# Nanobody substitutions against a Coriobacteriia tail terminator

The binder covered a face of the tail terminator from Coriobacteriia where strands rich in alanine and glycine ran beside loops bearing aromatic and acidic side chains. The structures and binding outcomes described here were predicted, not measured.

Target (possibly one domain of the protein): MVTFKEARDELYRRMAKVAEGFADLYPGVQAPKVYDGFPTSEPPFYIAVDSIVDTATMGGRAVPGAGKLDFTIHVLCFARHSDQATASATLLAYVDAVFNAVMADQRLAMSVDNSFPSIEAAGASGDSSKYHMAAASVGVQCSVFAKCPQKFREVMQ

Starting nanobody (VHH): QVQLQESGGGLVQAGGSLRLSCAASGSTFSILVMGWYRQAPGKEREFVAGIEFQGKTEYADSVKGRFTISRDNDTVYLQMNSLKPEDTAVYYCAASHWLRGFYDTRYDYWGQGTQVTVSS

In silico complex, binder last:
Amino acid sequence: MVTFKEARDELYRRMAKVAEGFADLYPGVQAPKVYDGFPTSEPPFYIAVDSIVDTATMGGRAVPGAGKLDFTIHVLCFARHSDQATASATLLAYVDAVFNAVMADQRLAMSVDNSFPSIEAAGASGDSSKYHMAAASVGVQCSVFAKCPQKFREVMQ
Amino acid sequence: QVQLQESGGGLVQAGGSLRLSCAASGSTFSILVMGWYRQAPGKEREFVAGIEFQGKTEYADSVKGRFTISRDNDTVYLQMNSLKPEDTAVYYCAASHWLRGFYDTRYDYWGQGTQVTVSS
């Protein structure tokens, strides 16, 4: 069974819940808006969960009609502030929140067998701007043993 | 919501220089990556140069030392020096709201391309 949507949606749901309780989890830090995909507006503080997955591969020892499926869900963390230190510190709290949301249940509500967060890219804008931006991409690397559902075999006959 | 317009292409003799420009317009807030790609006839589109919002750059090995990418607000430039006939291609500007790395071709926006022709 392909679990891409279930895993992605569970991660999104968690980030939305984290944002709702953000003041308790990260006192004094600006709570993010959480987006399903890229923001349609231009907020200064957000976490976006990519609407598609990346780098889906089938590998390892497979039996007929089944195998180990590996894929990545990307999460973009973004903070903009007139103070560079505030933008950077806020960004790190958002990255921490993604890591903790994954570590709370690495099976993503049983949608996968395991998941691991990692920072794929991060940086802060420099120098002469009226405001500073900090952004990071967190990859949530998922693995699951997947097999073709019997109903799929039935439909294709 | 973002449009990319390339300019600066044309015909140039080998050893010459060109400067490509790509102007982004529309909702350009949070464009975190911009880059240049090229495609010669009968070949796959290939990465040329890229720049992230914080100033990090990357170049394809075939253009290192000859090409320089830079960014000024919503415009990205590609200075191409010591041009060779093998640099002949359509050059595409690309932009993304995501930090996915320079070789990831899933850019959110692409320009229509500008022709660069280098005669021997």
């Amino acid at each position: 069974m392909v679990t891409f949507k279930e895993a992605r949606d569970e991660l999104y749901r968690r980030m939305a819940k984290v944002a709702e309780g953000f003041a308790d989890l990260y006192p004094g830090v600006q709570a993010p808006k959480v987006y399903d995909g890229f923001p349609t507006s231009e907020p200064p503080f957000y976490i976006a969960v990519d609407s598609i997955v990346d780098t889906a591969t089938m590998g390892g020892r497979a039996v007929p009609g089944a195998g180990k499926l590996d894929f990545t869900i990307h999460v973009l963390c973004f903070a903009r502030h007139s103070d560079q230190a505030t933008a950077s510190a806020t960004l790190l709290a958002y990255v921490d929140a993604v890591f903790n949301a994954v570590m709370a249940d690495q099976r993503l509500a049983m949608s996968v067998d395991n998941s691991f967060p990692s920072i794929e890219a991060a940086g802060a804008s420099g120098d002469s701007s009226k405001y500073h931006m900090a952004a990071a991409s967190v990859g949530v690397q998922c693995s699951v043993f997947a097999k073709c559902p019997q109903k799929f075999r039935e439909v294709m006959q | 919501q973002v449009q990319l317009q390339e300019s600066g292409g044309g015909l140039v003799q080998a050893g010459g220089s060109l400067r490509l420009s790509c102007a982004a317009s529309g909702s350009t807030f949070s464009i975190l990556v911009m880059g240049w790609y090229r495609q010669a006839p009968g070949k796959e589109r290939e990465f040329v140069a890229g720049i992230e919002f914080q100033g990090k750059t990357e170049y394809a090995d075939s253009v290192k030392g000859r090409f320089t990418i830079s960014r000024d607000n919503d415009t990205v430039y590609l200075q191409m020096n010591s041009l060779k006939p093998e640099d002949t291609a359509v050059y595409y500007c690309a932009a993304s709201h995501w930090l996915r790395g320079f070789y990831d071709t899933r850019y959110d926006y692409w320009g229509q391309g500008t022709q660069v022709t280098v005669s021997s």

Numbering ran sequentially along each chain, without an antibody scheme. A script chose the substitutions, and each candidate was built on and compared with the incumbent, the best design up to that point.

## W98T

W98T replaced a CDR3 tryptophan that lay against target G37, F38, A48, D50 and L76. Per the model, it probably impaired recognition of the target, and the starting design remained the incumbent.

No reliable bound arrangement emerged. Threonine was probably too small to cover the patch spanned by the broad indole ring.

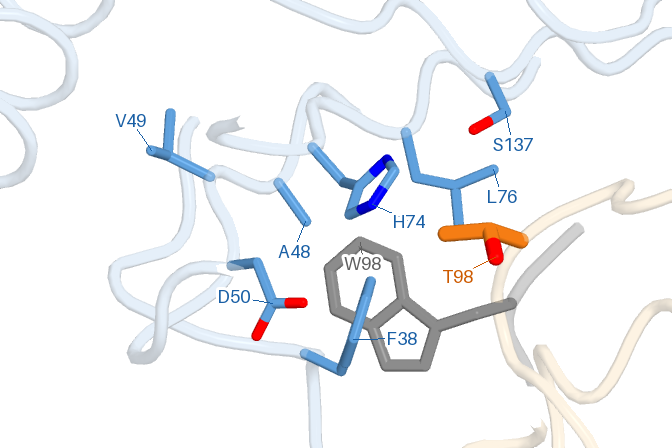
W98T near target F38, A48, D50 and L76, with the old side chain gray, the new one orange and target residues blue. Here and below, any dashes link polar atoms that lie close in one sampled model; the text follows the consensus of the predictions, so the two can differ.

## F29N and H97I

Binder F29 in CDR1 rested on target E42 and R80, and H97 in CDR3 on target F38. The predicted effect of F29N with H97I was unfavorable for binding, and the pair was dropped.

Again the binder could not be placed with confidence. Losing a ring at either position might have mattered, but the effects could not be separated.

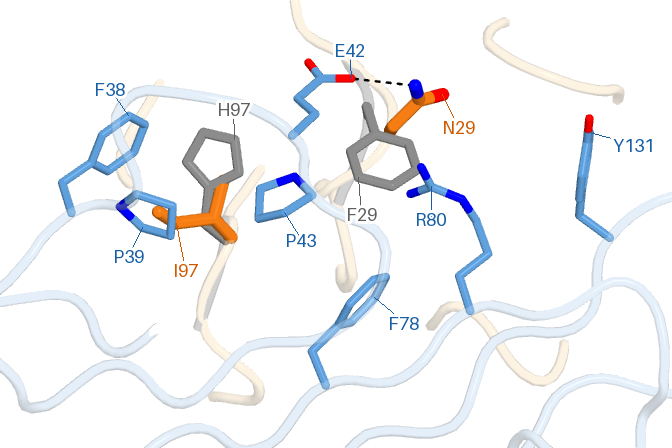
F29N and H97I near target F38, E42 and R80.

## Q54W

Q54W changed a CDR2 glutamine that lay over target G123 and A124. Predicted binding improved, and this candidate became the incumbent.

The tryptophan covered target A122 and G123, while neighboring binder F53 traded target G123 for A134. Such small target residues leave the strand backbone exposed, which probably suited a flat ring better than a flexible polar side chain.

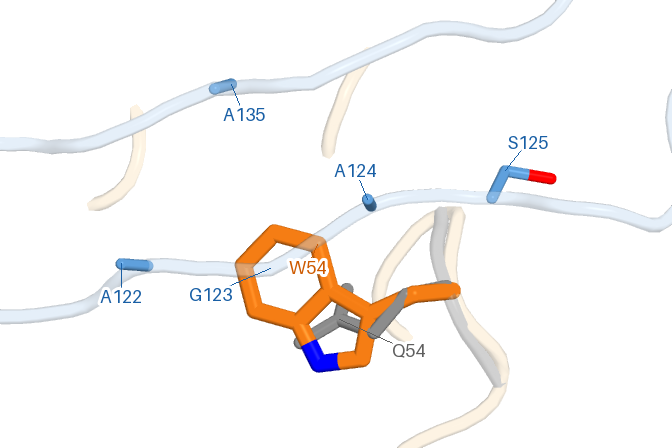
Q54W beside target A122, G123 and A124.

## S30T and D104N

Binder S30 in CDR1 touched target F78, and D104 in CDR3 sat near the like charge of target D54. The variant carrying S30T and D104N was predicted to associate more readily than the incumbent, and both were carried forward.

T30 hydrogen-bonded to target E42 through backbone and side chain and leaned on M133. N104 hydrogen-bonded to target D54, plausibly turning repulsion into attraction. Binder F29 also shifted from target P43, F78 and R80 toward F38, P39 and T40. Either substitution could have supplied the gain.

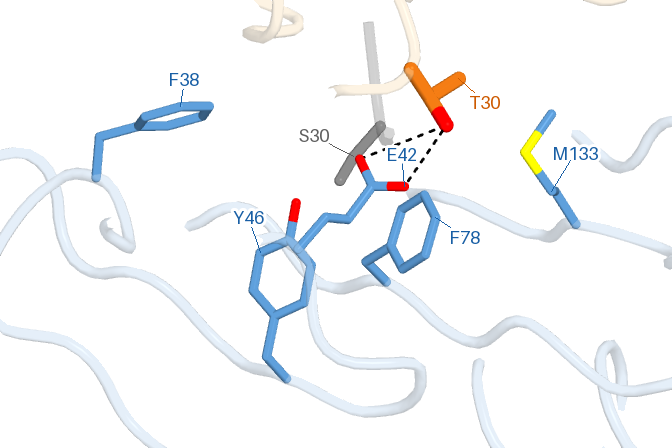
S30T among target E42, F78 and M133.

## F29G and H97Q

Binder F29 now lay along the target loop from F38 to E42, and H97 touched target F38. According to the model, F29G with H97Q probably weakened recognition, so neither was kept.

G29 only grazed target E42, while Q97 still met F38. Binder T28 gained a backbone hydrogen bond with target E42, but binder L32 and L99 both left target A135. The cost may have come from this looser packing as well as from the missing ring.

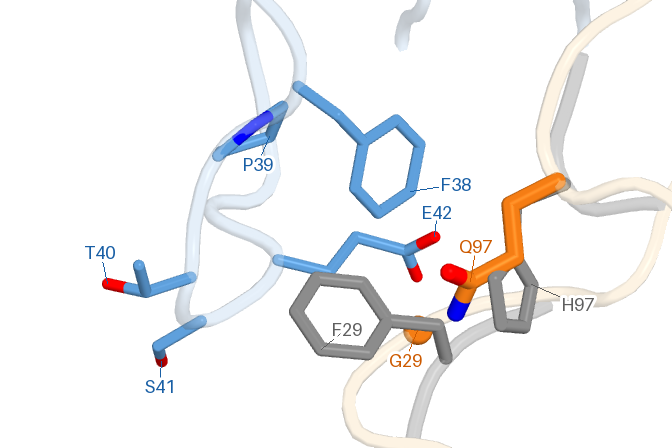
F29G and H97Q beside the target loop from F38 to E42.

## F29G and Y107N

F29G removed the same ring from the target's F38–E42 loop, and Y107N changed a CDR3 residue with no lasting target contact. The computed effect on binding was about neutral, and the incumbent stayed.

The backbones of G29 and binder T28 hydrogen-bonded to target E42, while binder T30 lost its hold on E42 and M133. N107 remained clear of the target. The gains and losses in CDR1 may have roughly cancelled.

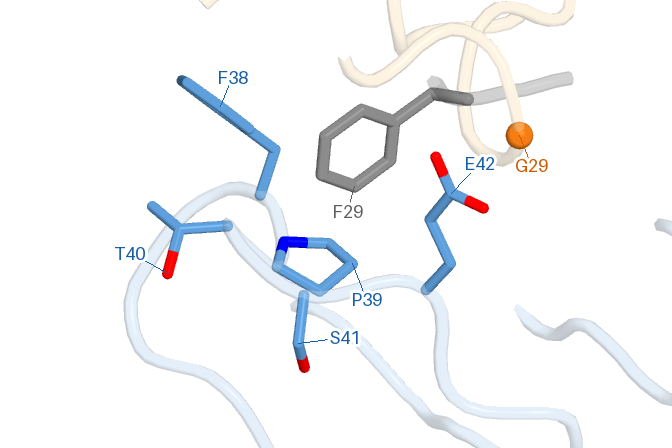
F29G beside target F38, P39, T40, S41 and E42.

## F29H and L32V

Binder F29 lined the target's F38–E42 loop, and L32, also in CDR1, reached target L76 and A135. Predicted binding under F29H and L32V was severely impaired, and both were discarded.

The prediction settled on no dependable complex. The shorter valine may have fallen short of the nonpolar strand surface, though its effect was not separated from the histidine's.

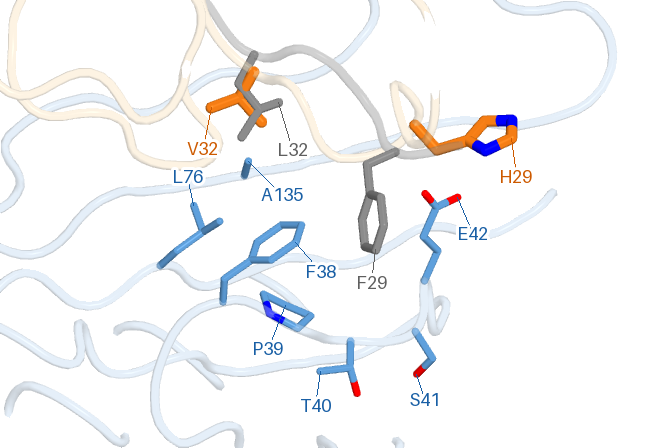
F29H and L32V near target F38, E42, L76 and A135.

## H97Q

H97Q alone replaced the histidine resting on target F38. The variant was predicted to associate about as readily as the incumbent and was not adopted.

Glutamine kept that contact, although binder L32 lost target A135. A ring therefore seemed unnecessary at binder position 97, and H97Q alone did not explain the earlier setback alongside F29G.

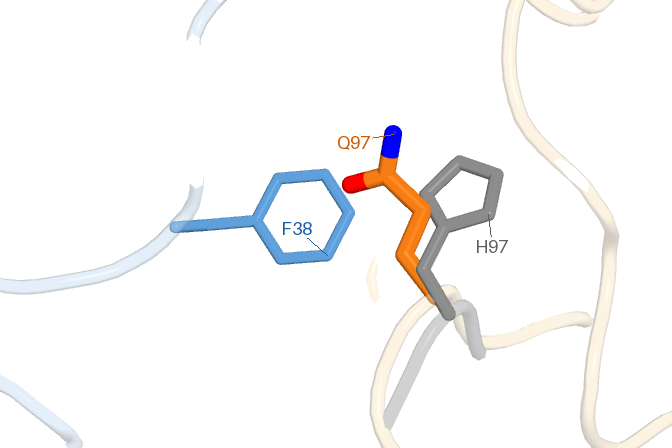
H97Q beside target F38.

## F29Y and R100A

Binder F29 ran along target F38–E42, while R100 in CDR3 formed a salt bridge with target D50 and lay against H74. Per the model, F29Y with R100A probably impaired recognition, and the incumbent stood.

Y29 lay on target E42 and R80, with a backbone hydrogen bond to E42, and binder T30 lost its hydrogen bonds there. A100 made no persistent contact. Removing a positive charge beside an acidic patch was a plausible cost, but so was the rearrangement of CDR1.

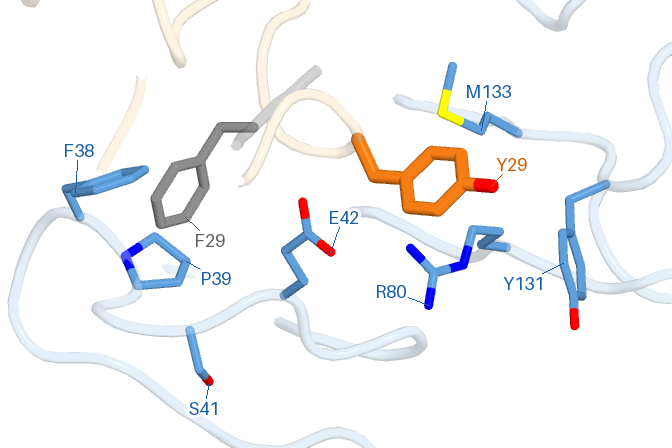
F29Y near target F38, E42 and R80.

## T30Y

T30Y replaced the threonine that hydrogen-bonded to target E42 and touched M133. Its modelled effect on binding was unfavorable, so threonine stayed.

Tyrosine spread over target E42, F78, R80 and M133 and hydrogen-bonded to R80. However, the hydrogen bonds to E42 disappeared, and binder L32 left target A135. The extra bulk probably disturbed a fit that suited a compact side chain.

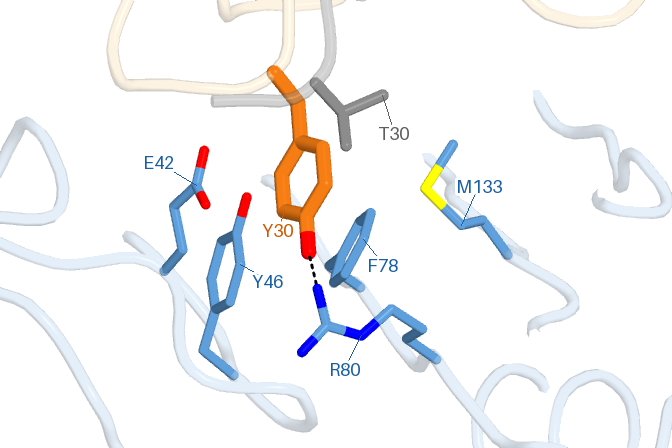
T30Y among target E42, F78, R80 and M133.

## R100K and D108F

Binder R100 paired with target D50 and touched H74, whereas D108 in CDR3 had no regular target partner. Binding under R100K and D108F was predicted to improve, giving a new incumbent.

K100 kept the arginine's contacts, and F108 stayed off the target. Binder Y107 gained a hydrogen bond to target D50, and binder F53 gained contact with target A134. A reshaped CDR3 or less negative charge near an acidic surface might have helped, but neither substitution was tested alone.

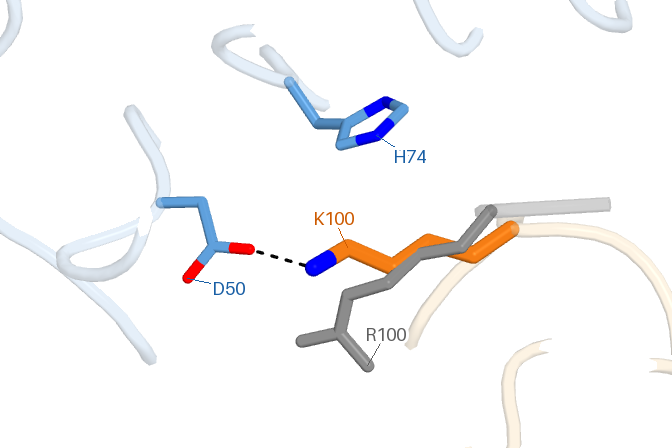
R100K beside target D50 and H74.

## F29G and Y107N with K100 and F108

Binder F29 still lined target F38–E42, but Y107 now touched and hydrogen-bonded to target D50. On this background, the F29G and Y107N variant was predicted to associate more readily than the incumbent and replaced it.

G29 only brushed target F38 and E42, and N107 hardly reached D50. Binder K100 gained a salt bridge with target D54, while binder L99 lost target L76. Removing the tyrosine may have let the lysine settle between the acids. The same pair had been neutral earlier, so its value apparently depended on the surrounding CDR3.

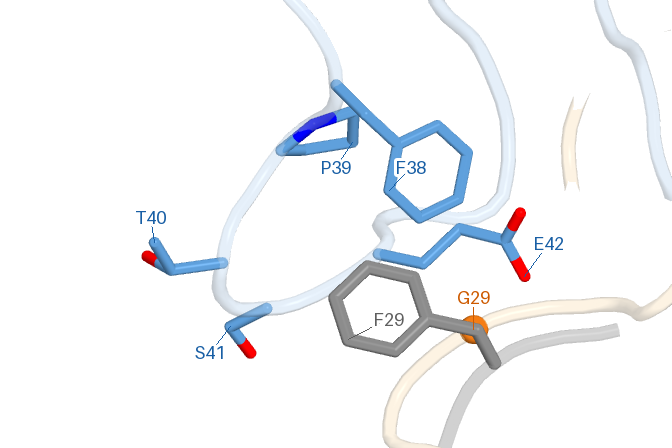
F29G alongside the target loop from F38 to E42.

## L99R

L99R changed a CDR3 leucine that sat on target A135 and A136, with its backbone hydrogen-bonded to S137. The model indicated that it probably impaired recognition severely, and leucine was retained.

Arginine moved to target A121 and lost the backbone bond, while binder R106 lost its salt bridge with target D50. A long, charged side chain probably fitted poorly on this nonpolar surface.

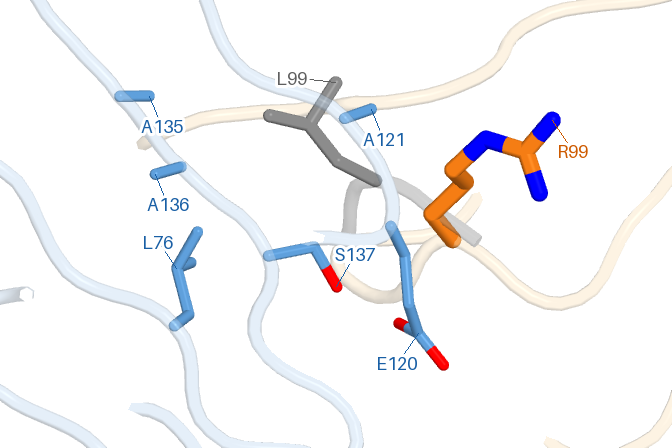
L99R near target A121, A135, A136 and S137.

## L99Y

L99Y put a ring in place of the same leucine on target A135 and A136. The predicted effect on binding was strongly unfavorable, and the incumbent was unchanged.

Tyrosine kept the backbone bond to target S137 but also moved to A121. Since both larger residues had left the alanines, leucine's size and shape probably mattered, and the backbone bond alone seemed insufficient.

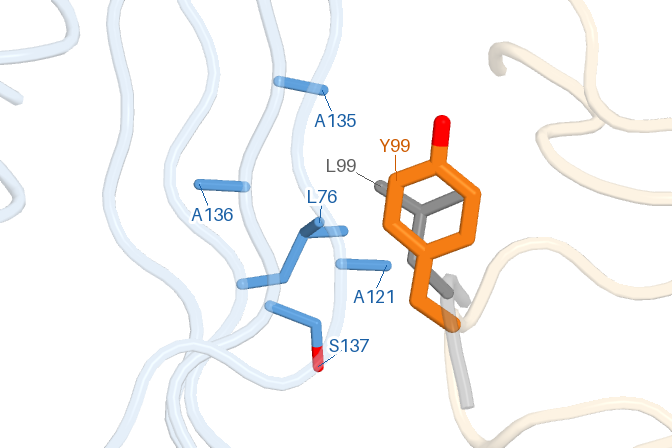
L99Y near target A121, A135, A136 and S137.

## N104R

N104R replaced the asparagine that hydrogen-bonded to target D54. Computed binding was greatly impaired, and the substitution was dropped.

Arginine formed a salt bridge with target D54, but binder K100 lost its own with target D50. With binder K100 and R106 already serving this patch, another long cation may have crowded and repelled them.

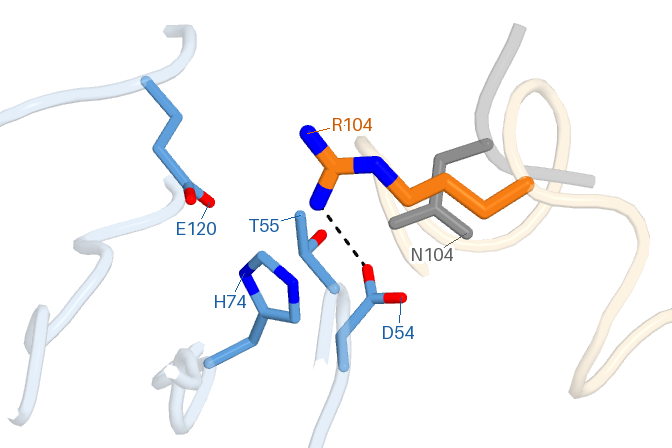
N104R near target D54, T55, H74 and E120.

## V33L and H97Q

Binder V33 in CDR1 had no consistent target contact, and H97 lay on target F38. The variant with V33L and H97Q was predicted to associate less readily than the incumbent and was set aside.

L33 stayed off the target and Q97 still met F38, but binder F53 lost target A124. H97Q had been neutral on an earlier incumbent, which pointed tentatively to V33L, though the contacts offered no clear mechanism.

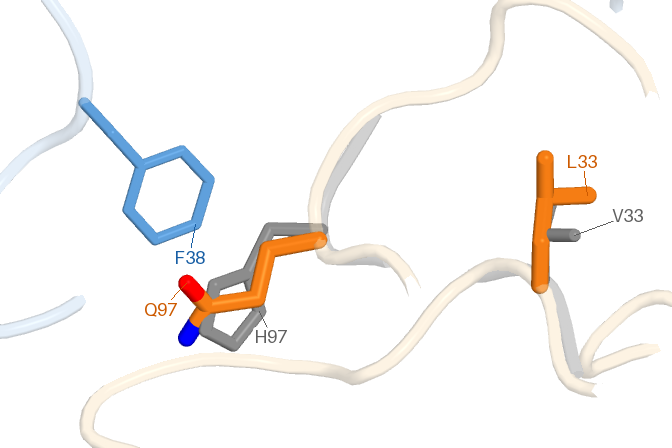
V33L and H97Q, with target F38.

## L99Y and N104S

Binder L99 rested on target A135 and A136, and N104 hydrogen-bonded to target D54. Per the model, L99Y with N104S probably caused a large loss of recognition, and neither was kept.

Y99 lay on target A121, A122 and S137, keeping its backbone bond. S104 scarcely reached target D54, and binder K100 lost its salt bridge there. L99Y alone had also fared far worse, so the serine's share was unknown.

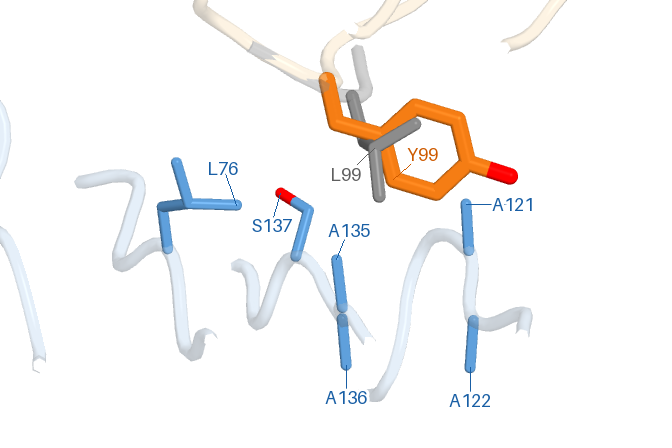
L99Y near target A121, A122, A135 and S137.

## The final design

The best design overall carried F29G, S30T, Q54W, R100K, D104N, Y107N and D108F. It was predicted to bind far better than the starting nanobody, with a confidently modelled interface.

Final nanobody: QVQLQESGGGLVQAGGSLRLSCAASGSTGTILVMGWYRQAPGKEREFVAGIEFWGKTEYADSVKGRFTISRDNDTVYLQMNSLKPEDTAVYYCAASHWLKGFYNTRNFYWGQGTQVTVSS

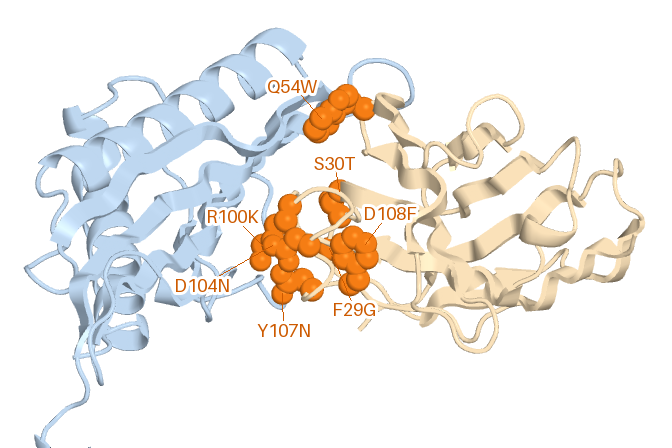
The final complex, with the target pale blue, the binder pale orange and side chains that differ from the start as orange spheres.

## What the predictions favored for this target

On the target's nonpolar surface, the predictions favored binder W98 over target F38, A48 and L76, and a leucine at binder 99 on target A135 and A136, backbone-bonded to S137. Binder L32 packed nearby, and flat aromatics at binder 53 and 54 covered the strand from target A122 to S125.

Around target D50 and D54, the preferred design placed positive K100 and R106 with a neutral hydrogen-bonding N104. Target E42 was best served by a compact hydroxyl-bearing residue at binder 30. Binder 97 tolerated glutamine on its own, and glycine at 29 was favored only alongside N107, K100 and F108.

The predictions argued against shrinking binder W98, enlarging L99 or T30, and placing arginine at 104. Extra packing or a new salt bridge was no advantage when existing interactions were displaced.